# Side-chain swaps in a minibinder against NusB

The target was the transcription antitermination protein NusB from Alphaproteobacteria.

Target sequence: MSDPSQEAASDRRARLRRSARLSAVQALYQMETSGSGAKAVVKEFRDHRFGYEDEPGDYVETDEDFFENLVTGIVSIQADVDKRISGVLKEGWKLSRLDATVRAILRAGGYELIARKDVPPAVVINEYVDVAHAFFEGTEPGFVNATLDALAKQVRDA

Starting binder: MGIFSFLSGDKAKRMERRVERIIKNLSEEEKKEVYELIRRLAKKRIEKGGDEIINVVAHYATPKPKNEKYQRQFEKYLKRFLK

Predicted starting complex, target first:
Amino acid sequence: MSDPSQEAASDRRARLRRSARLSAVQALYQMETSGSGAKAVVKEFRDHRFGYEDEPGDYVETDEDFFENLVTGIVSIQADVDKRISGVLKEGWKLSRLDATVRAILRAGGYELIARKDVPPAVVINEYVDVAHAFFEGTEPGFVNATLDALAKQVRDA
Amino acid sequence: MGIFSFLSGDKAKRMERRVERIIKNLSEEEKKEVYELIRRLAKKRIEKGGDEIINVVAHYATPKPKNEKYQRQFEKYLKRFLK
């Protein structure tokens, strides 16, 4: 187990970005269920959702700029992201019928695979499988893994 | 529910529908907790309009990682909002 005071700068950066990915999934979920737009939800998260430094046990330090980039980027190309995800789902499966958290995970991971070529595809896939494990104990992480792997082959191997 | 009675009739109905959508998959106990939460928030309505209440309800209903740190974050958020 890592001790925050002993972590290398590289490990801290990865942890901050991992927190940002998890928060982006929650923001996408909230946008879908509440009807709120990306700008309002991002502002609410930055203002209220990342914890407070004066209580270290409760503070979840987060790369907030990366979080905002993810949420706004996903929304800006969501139609393309959804189309590509739908294209790799098995026949008869529809993105709209998935669990809303799973859909948010796929949208965020799909966005990074499509638009963030600076991150290797294996890293993106592993990060979003880890996000799925944070929320689910069933088959969902495996489904996320298979779907994002198929998507990566289309958008990264071209 | 008359929990948005401090809003106009049309606005109150829109907020009620938004809450119902957000909480539809929660347990009956969780739904009861949400309505109690909304009642407490309504007492603060001068600075807590309907959209701010929706944000709190959405935060409650948004899936949380199993890590207890995220549960403590929600408790702190709620305390600050109710203060």

All structures and outcomes reflect a computational view of the interface, not laboratory measurement.

(1) The swaps were p.Lys64Leu, p.Tyr77Val and p.Arg80Tyr. Binder Lys64 had grazed target Gln26 and Phe135, Tyr77 had hydrogen-bonded to target Glu44 and packed against His48, and Arg80 had hydrogen-bonded to target Tyr52. Carrying these, the binder was greatly impaired in predicted binding relative to its parent, the starting design, which was kept. No reliable pose emerged. Valine cannot reproduce the tyrosine's hydrogen bond, one possible cause.

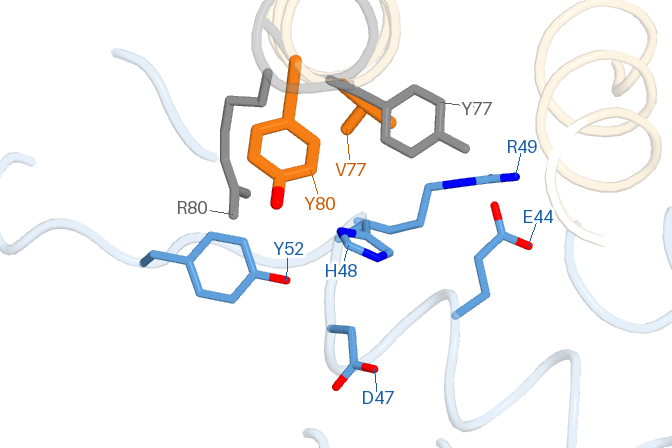
Binder p.Arg80Tyr and p.Tyr77Val near target Glu44, His48 and Tyr52, with old side chains gray, new ones orange and target residues blue. Throughout, dashed lines are the polar contacts of just the one model drawn; some don't hold up in repeat predictions, and the text doesn't count them.

(2) Next came p.Lys66Tyr and p.Arg80Ala. Binder Lys66 had bonded to the backbone of target His133 and Ala134 and paired with Glu137; Arg80 had engaged target Tyr52. Taking these on brought a predicted loss of binding, and the parent stayed. Tyr66 kept the Ala134 bond and lay against target residues 135–137, while Ala80 made no lasting contact. The added packing apparently could not replace the lost polar interactions.

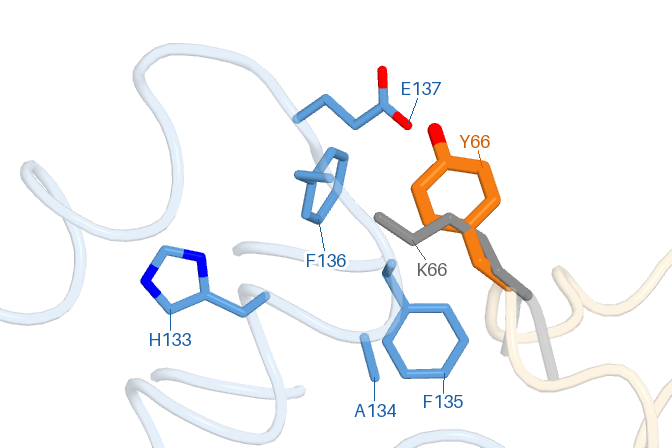
Binder p.Lys66Tyr beside target His133 to Glu137.

(3) In p.Lys64Arg and p.Lys76Arg, the binder lysines had only brushed the target, at Gln26 and Phe135 and at Asp58, respectively. The model indicated improved binding, and this design became the parent. Arg64 remained peripheral, but Arg76, in helix 4, packed against target Asp58 and hydrogen-bonded to its backbone. Arginine's longer reach may have helped.

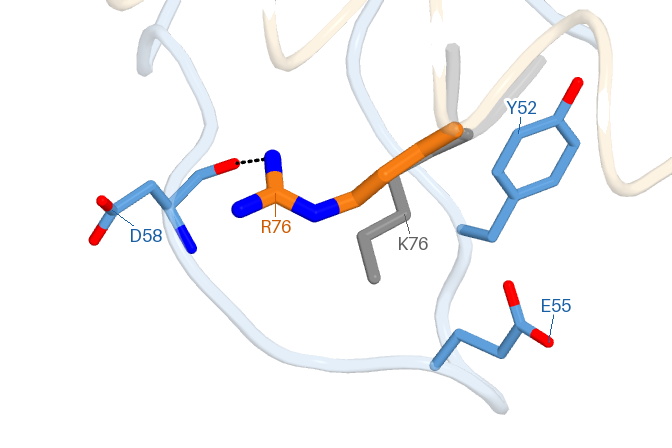
Binder p.Lys76Arg near target Tyr52, Glu55 and Asp58.

(4) This design combined p.Glu47Asp, p.Asn67Ser and p.Phe81Lys. Of these binder residues, only Phe81 had steadily touched the target, at His48. The computed effect was favorable, and all three were carried forward. Lys81 kept that packing and added a hydrogen bond to His48, while binder Asn55 gained one to target Glu44. A polar side chain plausibly suited this polar patch.

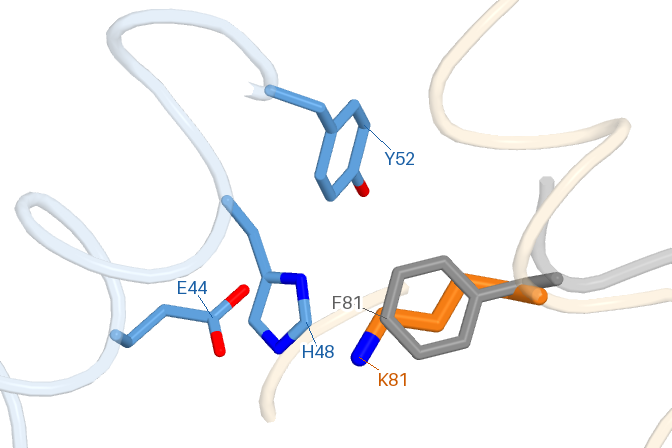
Binder p.Phe81Lys near target Glu44, His48 and Tyr52.

(5) The swaps p.Ile22Gln and p.Arg64Tyr replaced a helix 1 residue resting on target Ser34 and a loop residue skimming target Gln26 and Phe135. They rendered the binder far less sticky in the prediction and were dropped. Gln22 met target Thr33 and Ser34, and Tyr64 still made only glancing contacts. Binder Arg21 and Lys81 each lost a hydrogen bond, though this hardly explained so large a decline.

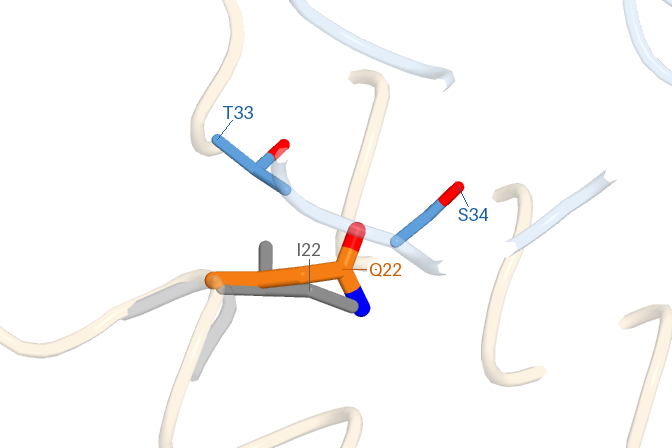
Binder p.Ile22Gln beside target Thr33 and Ser34.

(6) Here p.Ile22Leu accompanied p.Pro65Gly. Binder Ile22 had contacted target Ser34, and Pro65 had nestled against target Leu22 and Phe135. Predicted binding decreased sharply, so the parent was retained. The binder could not be placed with confidence. Glycine may have removed hydrophobic contact and loosened the loop, although the leucine could also have contributed.

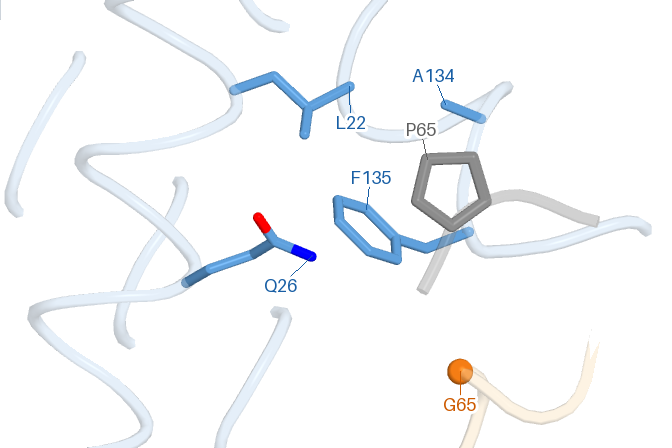
Binder p.Pro65Gly, overlaid on the parent's pose, near target Leu22, Gln26, Ala134 and Phe135.

(7) The swaps p.Arg64Lys and p.Arg76Lys restored the starting lysines. Binder Arg64 had been marginal, whereas Arg76 had formed salt bridges with target Glu55 and Asp58. With the lysines, the binder was essentially unchanged in predicted binding, and the parent stayed. Lys76 kept the Asp58 bridge, and binder Arg80 gained one to target Asp54. The arginines' advantage in design 3 thus seemed small or dependent on context.

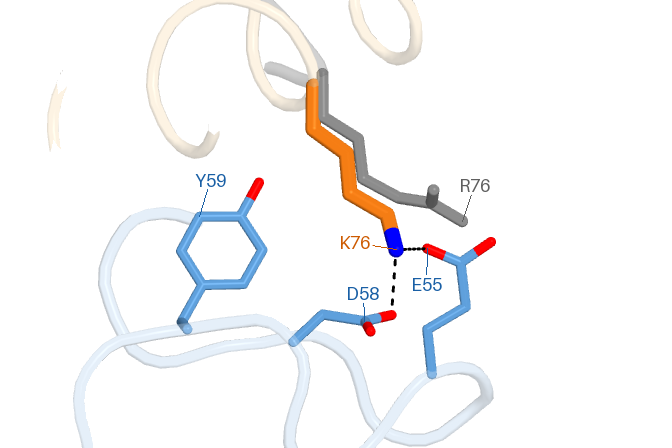
Binder p.Arg76Lys near target Glu55, Asp58 and Tyr59.

(8) The same marginal and salt-bridging arginines received p.Arg64Thr and p.Arg76Phe. The modelled result was little change in binding, and neither swap was kept. Thr64 stayed peripheral, and Phe76 lay against target Gly57 and Asp58. Binder Arg80 now paired with Asp58, perhaps compensating for the missing charge.

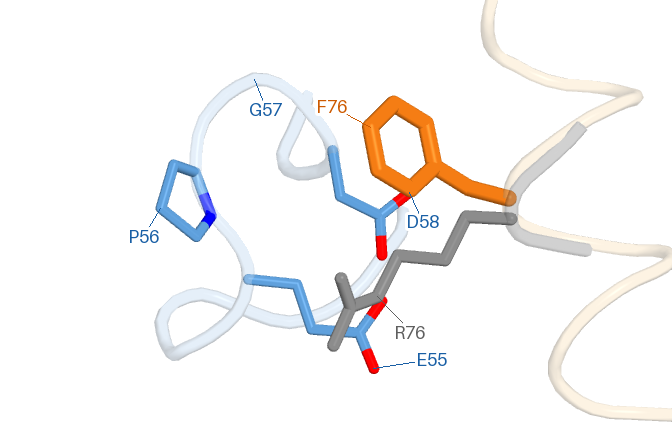
Binder p.Arg76Phe beside target Glu55 to Asp58.

(9) Before p.Arg21Leu and p.Gln73Met, binder Arg21 had hydrogen-bonded to the backbone of target Glu32, and Gln73 had touched target Val60. The model gave roughly unaltered binding, leaving the parent in place. Leu21 only grazed target Thr33, while Met73 reached target Phe50, Asp58 and Val60. Broader packing may have offset the lost bond.

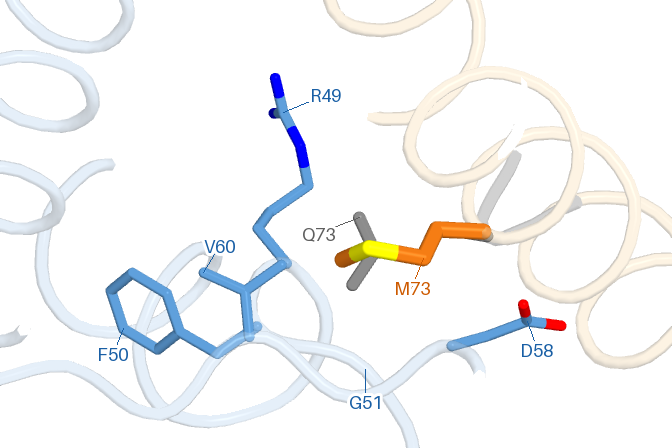
Binder p.Gln73Met near target Phe50, Asp58 and Val60.

(10) This design carried p.Asn55Lys, p.Ala58Lys and p.Pro63Glu. In binder helix 3, Asn55 had bonded to target Glu44 and Ala58 had abutted Gln30. Binder Pro63 had packed against target Tyr29 and Phe135, its backbone bonding to Gln26. The computed effect was strongly unfavorable, and the swaps were discarded. No dependable pose was found. Long charged side chains probably fitted poorly at these close contacts.

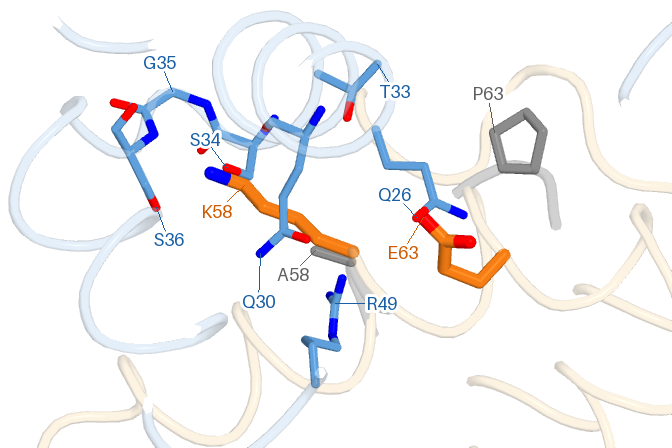
Binder p.Pro63Glu and p.Ala58Lys, overlaid on the parent's pose, near target Gln26, Gln30 and Thr33.

(11) The swaps p.Arg64Asn and p.Tyr77Trp altered the peripheral binder arginine and the tyrosine that engaged target Glu44 and His48. They left the binder much less sticky in the model, and the parent stood. The pose was again uncertain. Tryptophan, like valine in design 1, lacks the hydroxyl suited to Glu44, but both designs also changed position 64.

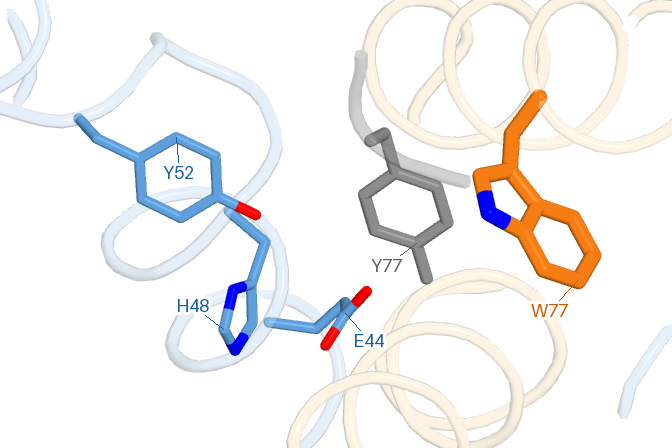
Binder p.Tyr77Trp, overlaid on the parent's pose, near target Glu44, His48 and Tyr52.

(12) The swaps p.Arg45Lys, p.Ile46Ala and p.Glu68Lys involved binder residues with no stable target contact. The predicted change in binding was negligible, and the parent was kept. The new residues likewise stayed off the interface, although binder Arg21 gained a bond to the backbone of target Thr33.

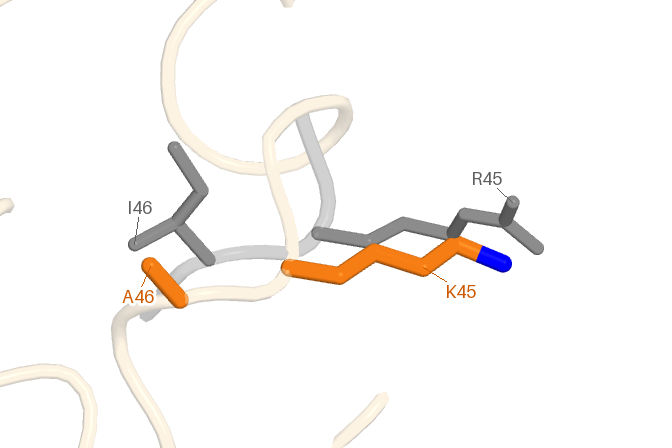
Binder p.Arg45Lys and p.Ile46Ala, with no target residue close enough to draw.

(13) Here p.Ile46Ala and p.Glu68Lys, both off the interface, joined p.Arg80Lys, where the binder arginine had rested on target Tyr52. So modified, the binder matched its parent in predicted binding and did not replace it. Lys80 also rested on Tyr52, suggesting that either long basic residue could serve.

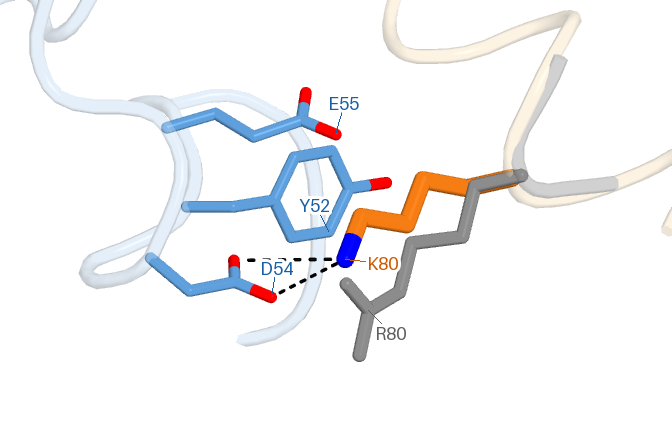
Binder p.Arg80Lys near target Tyr52, Asp54 and Glu55.

(14) This design paired p.Arg45Lys and p.Glu68Lys, at binder positions lacking steady target contact. The modelled result was an improvement in binding, making it the new parent. Neither lysine engaged the target, but binder His59 gained packing and a hydrogen bond with target Gln30, while some helix 4 packing was lost. The benefit was presumably indirect. Design 12 differed only by p.Ile46Ala, which apparently cancelled the gain.

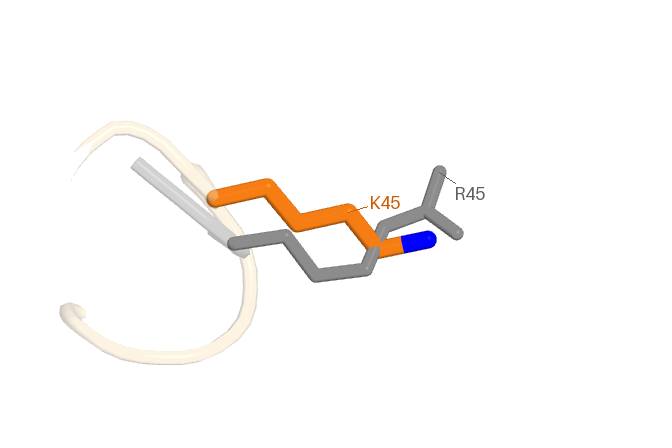
Binder p.Arg45Lys, with no target residue close enough to draw.

(15) The swaps were p.Ile22Gln, p.Lys69Leu and p.Arg72Lys. Binder Ile22 had touched target Ser34, Lys69 had touched target Val60, and Arg72 had packed and paired with target Asp58. The model indicated impaired binding, and the parent was retained. Gln22 added target Thr33, Leu69 spread across target Asp58 to Val60, and Lys72 kept only the salt bridge. Binder His59 lost target Gln30 and Phe45, which may have outweighed the extra packing.

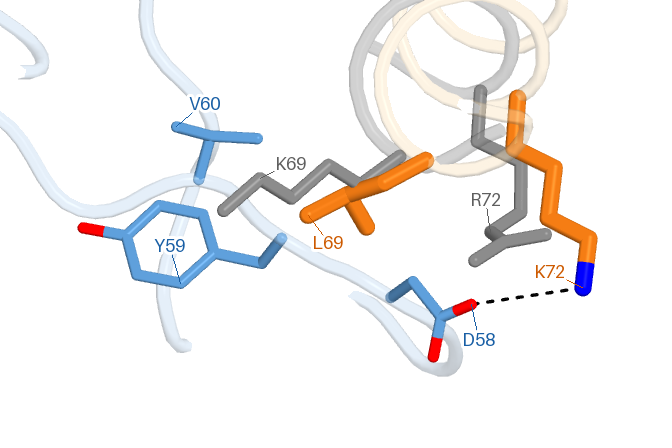
Binder p.Lys69Leu and p.Arg72Lys near target Asp58, Tyr59 and Val60.

Design 14 was the best overall, with a confidently modelled interface and far better predicted binding than the start. It carried p.Arg45Lys, p.Glu47Asp, p.Lys64Arg, p.Asn67Ser, p.Glu68Lys, p.Lys76Arg and p.Phe81Lys.

Final binder: MGIFSFLSGDKAKRMERRVERIIKNLSEEEKKEVYELIRRLAKKKIDKGGDEIINVVAHYATPRPKSKKYQRQFERYLKRKLK

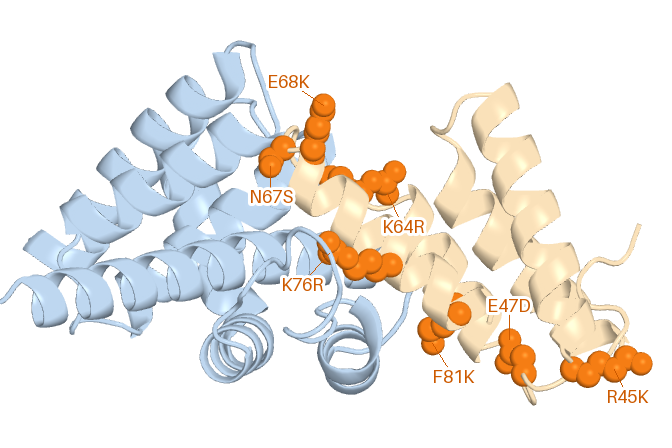
The final complex, with the target pale blue, the binder pale orange and side chains differing from the start as orange spheres.

The predictions favored compact nonpolar residues, binder Pro63 and Pro65, against target Leu22, Tyr29 and Phe135, with binder Tyr70 covering target Leu22 and Val60. Near target Gln30, Glu44, His48 and Arg49, they favored a small Ala58 and the hydrogen-bonding Asn55, His59 and Tyr77 on the binder. Binder Arg18 and Ile22 held target Ser34.

Basic binder residues suited the target's acidic groups: Lys66 at Glu137, Arg72 at Asp58, Arg76 and Arg80 at Glu55, and Lys81 at Glu44. Binder positions 21, 73 and 76 tolerated nonpolar replacements in the combinations tried, and position 64 accepted lysine, arginine or threonine.

The models argued against replacing binder Ile22, either proline or Tyr77, placing long charged residues at 55 and 58, or removing the charges at both 66 and 80. These cautions all came from combined swaps, so no single residue could be blamed with certainty.